# Fitting a minibinder to a DUF6514 family protein

A surface that mixes charge with grease poses a chemical problem: covering hydrocarbon releases water favorably, but covering a polar group costs energy unless a new partner replaces the water. This site on a DUF6514 family protein from Evtepia sp. has both, with acidic side chains, hydrophobic ones and glycine-rich backbone close together. The binder is a helical miniprotein of 71 residues.

Target sequence: MRKLLLGEADLTEWAGDPLTCRYQLLVRTTPPPVCCESYGISVEIVQTGEREEVWDLTVRPDRIQELAEQLIGGGVTPCSLRDIVEDWL

Starting binder: MEKRYSFKIFVLYRYIRREFKKIQNKEQLEELKEIAKEEIKKLEEKPLSPKEQRKLYDAKNYLKRKLEKRQ

Predicted complex (target, then binder):
Amino acid sequence: MRKLLLGEADLTEWAGDPLTCRYQLLVRTTPPPVCCESYGISVEIVQTGEREEVWDLTVRPDRIQELAEQLIGGGVTPCSLRDIVEDWL
Amino acid sequence: MEKRYSFKIFVLYRYIRREFKKIQNKEQLEELKEIAKEEIKKLEEKPLSPKEQRKLYDAKNYLKRKLEKRQ
């Protein structure tokens, strides 16, 4: 079970105070199929520690990369992660 | 009551995304942008908690990126 840094989005201009979202790739092997890596996404606000995680979104590296780029480019914060992911699937 | 407000932001987000997929020309795109602006403005006229403000911010930026990249 691994977490890999994907990027950060700086929302300080909007917030008026320091606010940085950190995005991480979540990697683990799922039982079916046991030999396959499964990818998820984590979003954390660095300054507060607020975090949301969604595991096992896809087994395709290209799909999770595409989702991550959309999340980072949009500056998605933890409270909206599940809503956006639900629509993405 | 607060669940209903959060649901309204979520419903707007899903509506705009679904209508965006149906766009066939620039006129339809501009109409959708105006609808989104009007609905977001209505949501902003209410007192919002910090969490609701972040949800609205996320929805605005995501929709903006989807609508502007379509050109």

All structures and binding effects here are computed, not measured, and may be mistaken. Each step applies its swaps together to the best design so far. Target residues are always marked as such; all others belong to the binder.

## Step 1: S6I, F10K, Y57F

S6 and F10 sit in helix 1, and Y57 in helix 3. The starting design cannot be placed reliably on the target, so their contacts are unknown.

Predicted binding is improved, and all three swaps carry forward. K10 forms salt bridges with target D83 and E86, F57 lies against target L11 and W14, and I6 finds no lasting partner. Matching a cation to acids and a nonpolar ring to hydrophobic side chains plausibly helps, though the credit cannot be divided.

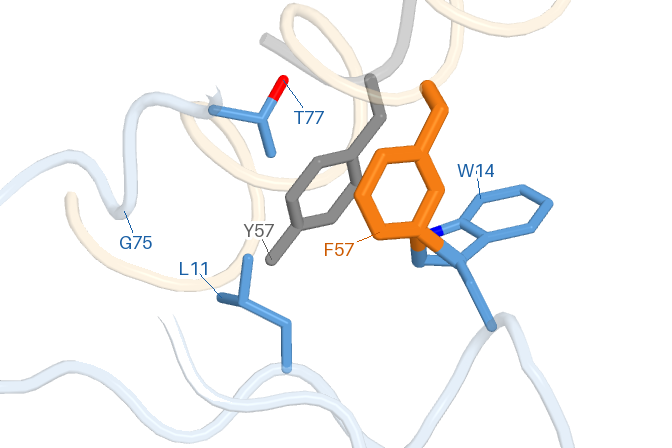
Y57F is shown with target L11, W14, G75 and T77, with the old side chain gray, the new one orange and target residues blue. Here and below, any dashes link polar atoms that lie close in one sampled model; the text follows the consensus of the predictions, so the two can differ.

## Step 2: Y13F, K51E

Y13, in helix 1, rests on target I84. K51, in helix 3, has no consistent contact.

Predicted affinity increases greatly, and both swaps stay. F13 still covers target I84, while E51 remains unengaged. Y62 now reaches target Q70, although F57 leaves target L11 and R65 loses a hydrogen bond to the backbone of target I72. Removing the hydroxyl may spare the cost of burying it beside hydrocarbon, but K51E could also contribute.

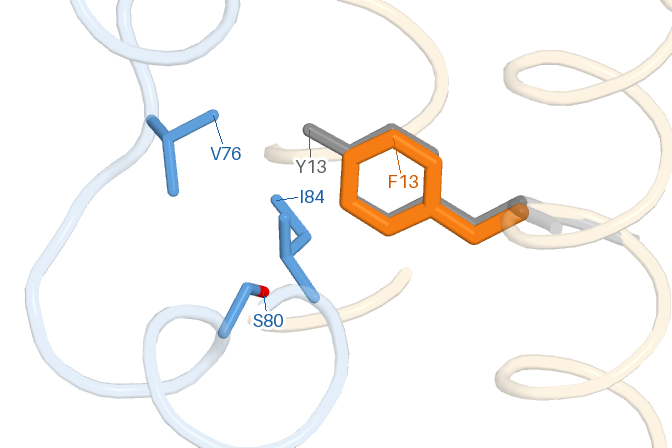
Y13F is shown with target V76, S80 and I84.

## Step 3: N61W, Y62L, K66T

In helix 3, N61 hydrogen bonds to the backbone of target G75, and Y62 lies across target Q70, G74 and V76. K66 grazes target Q70, G73 and G74.

The modelled interaction gets much weaker, and the swaps are dropped. No dependable binding arrangement emerges. Tryptophan may be too bulky for asparagine's place against the backbone, and leucine lacks tyrosine's broad face.

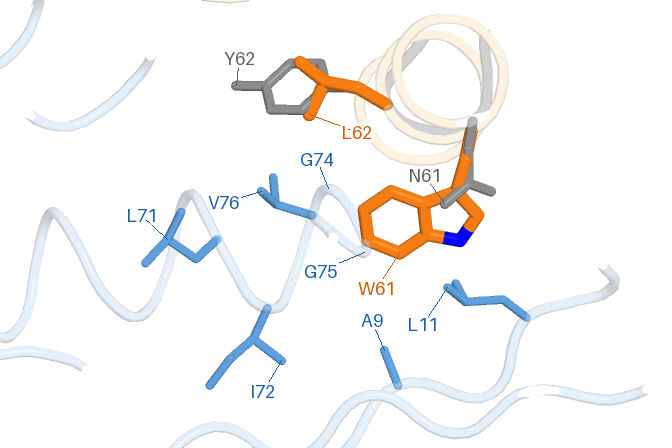
N61W and Y62L are laid onto the earlier design's pose, near target L11, G74, G75 and V76.

## Step 4: K60Q, N61E, R65K

K60 has no regular partner, while N61 bonds to target G75. R65, also in helix 3, lies along target G74 and G75 and hydrogen bonds to the backbone of target D10 and G73.

Predicted binding is sharply reduced, with no trustworthy placement, so none of these is kept. Backbone carbonyls need donors: glutamate offers none, and lysine cannot spread hydrogen bonds as widely as arginine. Either could explain the loss.

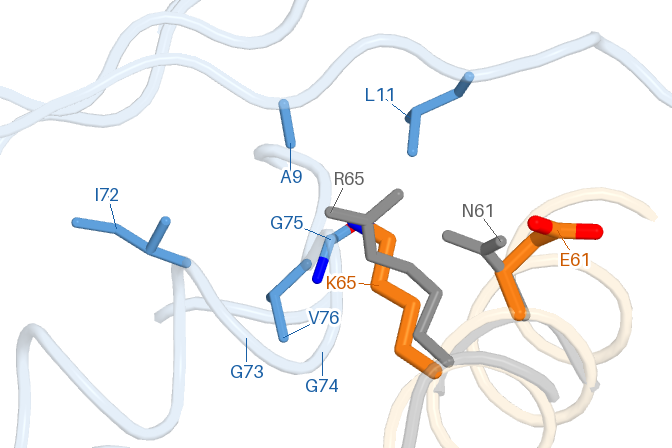
R65K and N61E are overlaid on the earlier pose, beside target L11, G73, G74 and G75.

## Step 5: F13H, R17N, F57N

F13 and its helix 1 neighbor R17 both cover target I84, and R17 forms a salt bridge with target D87. F57 leans on target E13 and W14.

This set is expected to hurt badly and is discarded. H13 retains target I84, but N17 offers target D87 only a hydrogen bond and N57 just brushes target W14. N61 loses its bond to target G75, and Y62 leaves target Q70. Reduced hydrophobic cover and a missing charge pair are likely causes.

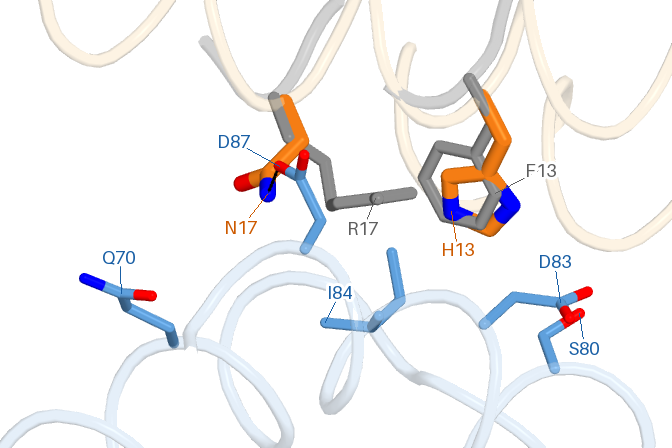
R17N and F13H appear with target S80, D83, I84 and D87.

## Step 6: R17L, R54K, Y62M

R17 pairs with target D87, and Y62 covers target Q70, G74 and V76. R54, in helix 3, touches target C79 and forms a salt bridge with target E50.

Predicted affinity falls steeply, and the best design so far stands. The variant's position is uncertain. Leucine cannot pair with an acid, methionine has no ring, and lysine keeps the charge with less reach; any of these might matter.

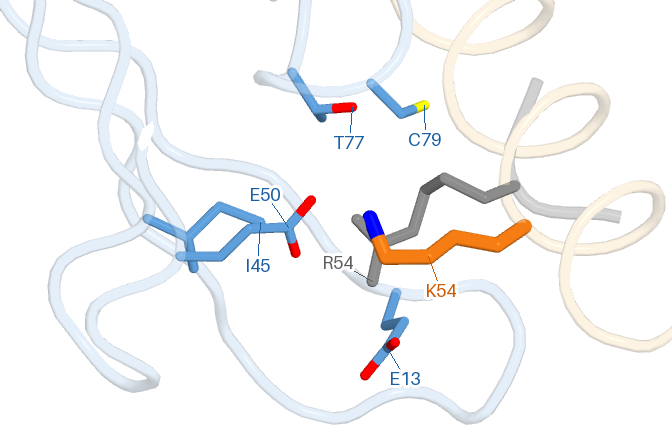
R54K is superimposed on the earlier pose, near target I45, E50 and C79.

## Step 7: F57H, Y62S

Both are aromatic positions in helix 3, with F57 against target E13 and W14 and Y62 against target Q70, G74 and V76.

Predicted binding is greatly reduced, and the pair is set aside. The model finds no convincing complex. Histidine is more polar than phenylalanine and serine is far smaller than tyrosine, so both patches probably lose nonpolar cover.

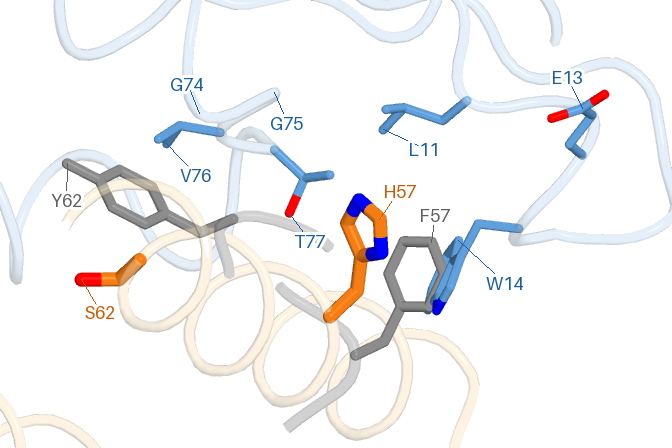
F57H and Y62S are shown with target E13, W14, G74 and V76.

## Step 8: K21R, K55L

K21, in helix 1, only skims target Q70. K55, in helix 3, forms a salt bridge with target D83 and a hydrogen bond to the backbone of target C79.

The modelled interaction gets weaker, so neither swap stays. R21 gains a salt bridge with target D87, while L55 merely rests on target C79. R65 regains target I72, and Y62 leaves target Q70. The new ion pair apparently fails to repay the polar contacts that K55 supplied.

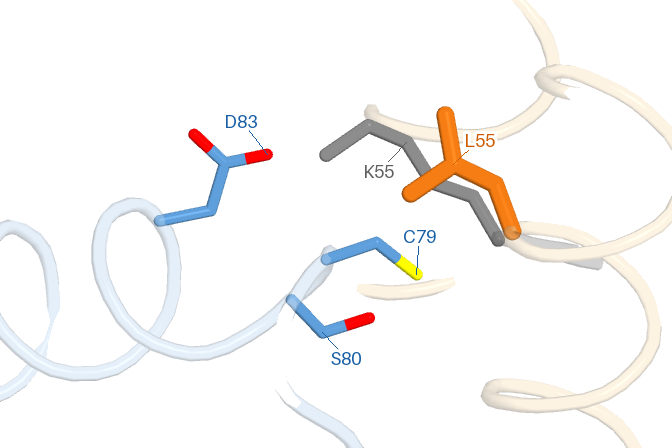
K55L is shown with target C79, S80 and D83.

## Step 9: F57L, D58E

F57 contacts target E13 and W14. Next to it, D58 fits against target T77 and S80 and hydrogen bonds to both.

Predicted affinity decreases heavily, no reliable complex remains, and the swaps are left behind. Both preserve chemical class while changing shape. Glutamate's extra carbon may push its carboxylate past the hydroxyls, and leucine may suit the tryptophan less well than a flat ring does.

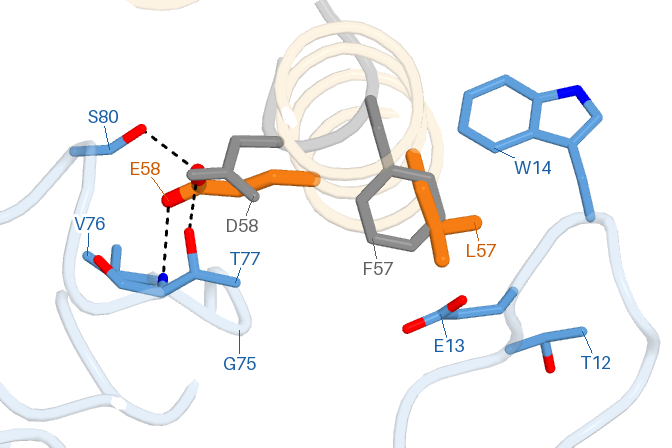
D58E and F57L appear with target E13, W14, T77 and S80.

## Step 10: R14K, R17K

R14, in helix 1, lies against target D87. R17 forms a salt bridge with that acid and covers target I84.

The pair is expected to hurt considerably and is not adopted. Yet the lysines keep the same contacts, which therefore do not explain the drop. Elsewhere, Y62 leaves target Q70 and R65 bonds to target I72. Perhaps arginine's broad, flat tip seats the binder differently.

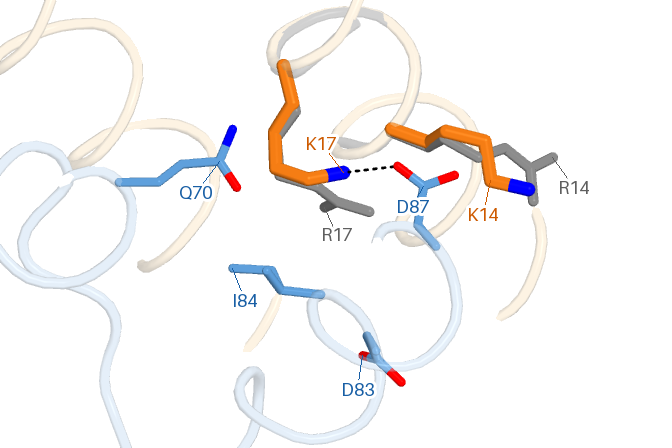
R17K and R14K are shown with target D83, I84 and D87.

## Step 11: F13Q, K21E

F13 covers target I84, and K21 makes glancing contact with target Q70.

Predicted binding is much reduced, so both swaps are dropped. Q13 trades target I84 for a hydrogen bond to target S80, E21 bonds to target Q70, and R14 gains a salt bridge with target D87. Y62 leaves target Q70, while R65 exchanges target D10 for target I72. Exposed polar contacts compete with water and probably cannot replace the lost hydrophobic one.

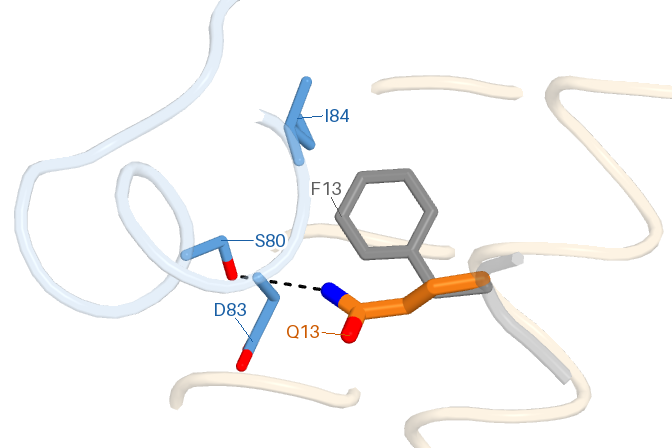
F13Q is shown with target S80, D83 and I84.

## Step 12: Q53K, K66N

Both positions lie at the interface's edge in helix 3. Q53 brushes target W14, and K66 grazes target Q70, G73 and G74.

Predicted affinity increases, and this becomes the best design so far. K53 has no persistent contact, and N66 only skims target G73 and G74. These contacts offer no clear explanation for the gain.

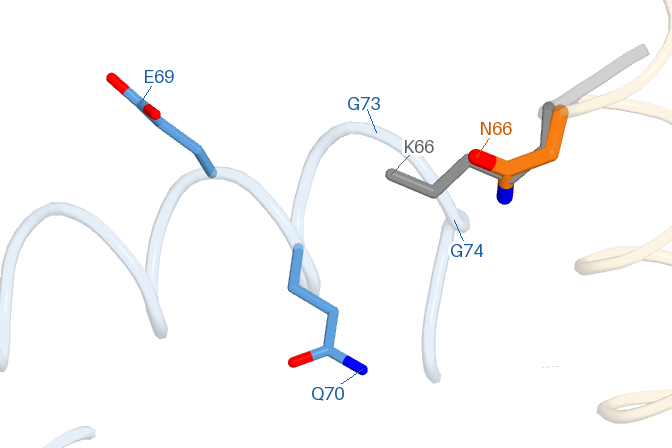
K66N appears with target Q70, G73 and G74.

## Step 13: K53D, N61L

K53 has no fixed partner, whereas N61 hydrogen bonds to the backbone of target G75.

The modelled interaction weakens markedly, and neither swap is retained. D53 stays unengaged, while L61 nestles against target L11, W14 and G75. F57 and K64 gain contacts, but R54 loses target W14, Y62 loses target V76, and R65 loses target D10. Added packing may be a poor exchange for backbone hydrogen bonds, though the charge reversal could matter too.

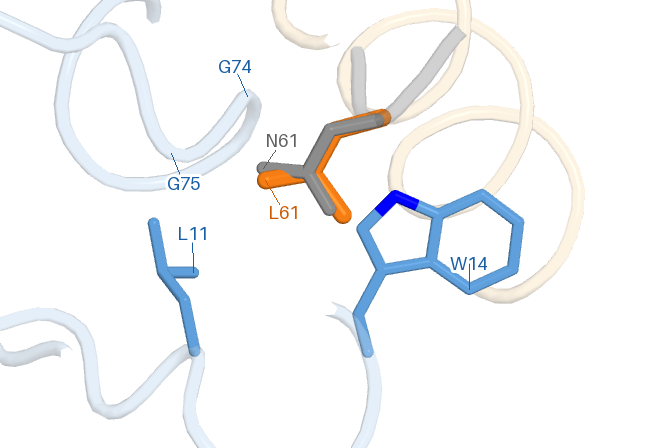
N61L is shown with target L11, W14, G74 and G75.

## Step 14: K21R, K69Y

K21 lightly touches target Q70, and K69, late in helix 3, lightly touches target G73.

Predicted binding is strongly reduced, and the pair is discarded. R21 only grazes target Q70 and D87, and Y69 finds no stable partner. R65 gains target I72, but R54 leaves target W14 and Y62 loses a hydrogen bond to target Q70. The local contacts explain little, so the effect may be indirect.

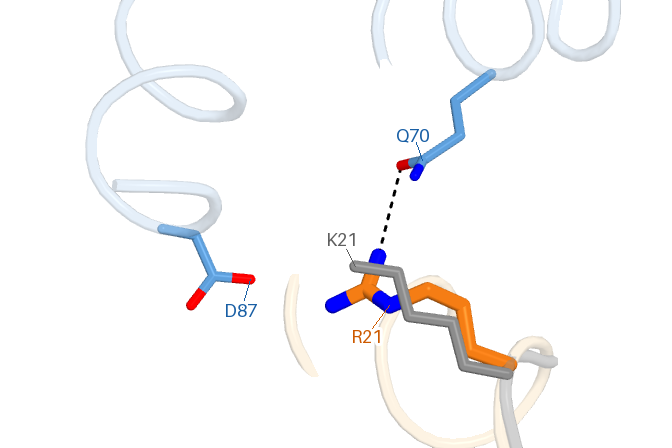
K21R is shown with target Q70 and D87.

## Step 15: K53I, R54Q, D58R

K53 is unpartnered. R54 lies on target W14 and C79 and pairs with target E50, while D58 bonds to target T77 and S80.

These swaps are expected to hurt severely and go no further. The binder cannot be positioned with confidence. Glutamine gives up the ion pair, and arginine puts a long donor where a short acceptor met the hydroxyls, both plausible causes.

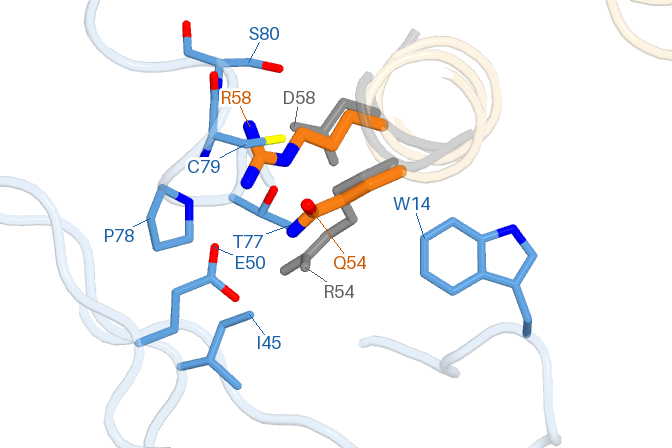
R54Q and D58R are laid onto the earlier pose, near target W14, E50, T77 and S80.

## Step 16: F57Q, Y62F, R65K

F57 rests on target W14. Y62 covers target Q70, G74 and V76 and hydrogen bonds to that glutamine. R65 bonds to the backbone of target D10 and G73.

Predicted affinity decreases sharply, leaving the best design so far in place. Q57 bonds to the backbone of target T12 and still touches target W14, but F62 keeps only target G74. K65 packs without hydrogen bonding, and N61 loses its bond to target G75. The missing hydrogen bonds probably outweigh the new packing nearby.

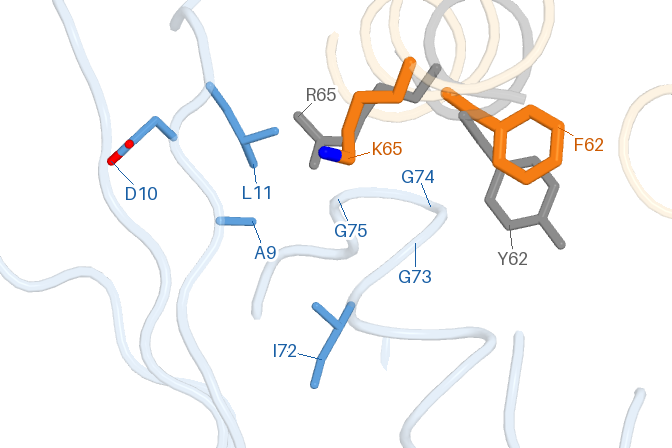
R65K and Y62F appear with target D10, G73, G74 and G75.

## Step 17: K10V, K21M, N66V

K10 forms a salt bridge with target D83. K21 skims target Q70, and N66 skims target G73 and G74.

The modelled interaction gets weaker, and the swaps are not kept. V10 touches target D83 without pairing, M21 still grazes target Q70, and V66 has no steady partner. R14 gains a salt bridge with target D87, but Y62 loses target Q70 and V76. Hydrocarbon beside the acid and the displaced tyrosine may both contribute.

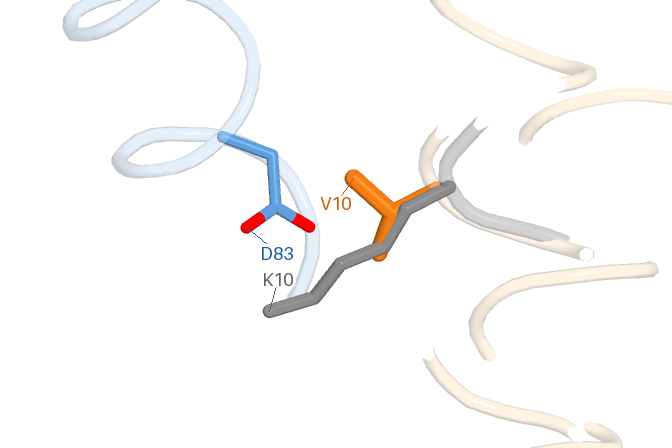
K10V is shown with target D83.

## Step 18: R4K, N61E, K69A

R4, in a loop, has no lasting contact. N61 bonds to the backbone of target G75, and K69 brushes target G73.

Predicted binding is greatly reduced, with no credible placement, and the swaps are dropped. N61E is the likeliest cause, since it replaces a backbone partner with a negative charge, but it is never tested alone.

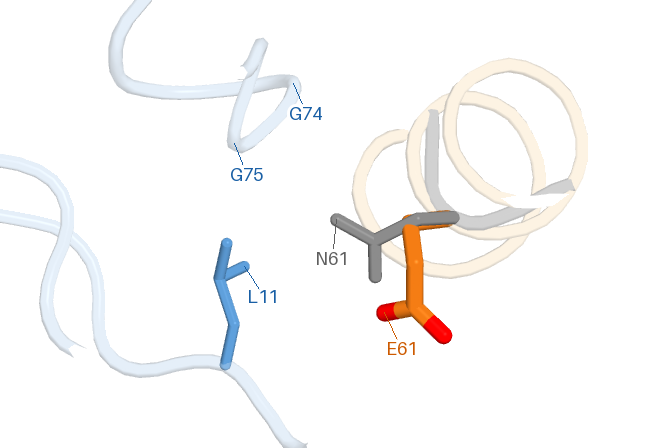
N61E is overlaid on the earlier pose, beside target L11, G74 and G75.

## What this target wants from a binder

The best design overall comes from step 12 and carries S6I, F10K, Y13F, K51E, Q53K, Y57F and K66N. Its interface is modelled confidently, and its predicted binding is far better than that of the start.

Final binder: MEKRYIFKIKVLFRYIRREFKKIQNKEQLEELKEIAKEEIKKLEEKPLSPEEKRKLFDAKNYLKRNLEKRQ

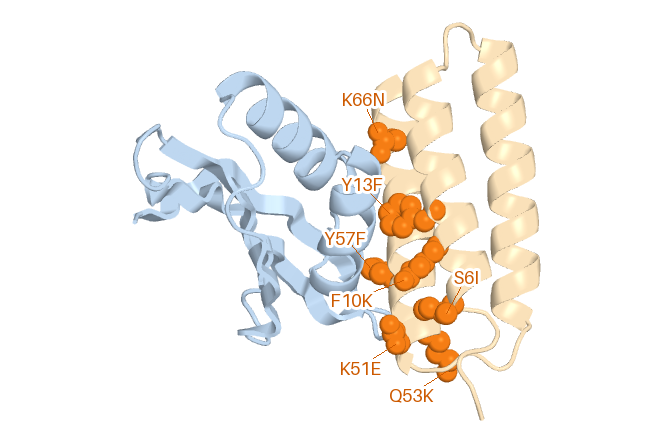
The final complex shows the target in pale blue, the binder in pale orange and the side chains that differ from the start as orange spheres.

Since swaps always come in groups, preferences at single positions are inferences. The predictions favor positive side chains facing the target's acids: K10 and K55 at target D83, R14, R17 and R18 around target D87, and R54 at target E50. They also favor phenylalanine on the hydrophobic patches, with F13 on target I84 and F57 on target W14.

Along helix 3, the favored polar groups have particular shapes. The short acid D58 meets target T77 and S80, the neutral amide N61 meets the backbone of target G75, and R65 reaches the backbone of target D10 and G73. Y62 supplies both a ring over target G74 and V76 and a hydrogen bond to target Q70, a partner that many weaker variants lose.

The predictions argue against polar replacements for the phenylalanines, hydrocarbon in place of salt bridges, and bulky, greasy or acidic side chains at position 61. They also discourage assuming that similar residues are interchangeable: every variant that turns an interface arginine into lysine, D58 into glutamate or Y62 into phenylalanine has much weaker predicted binding.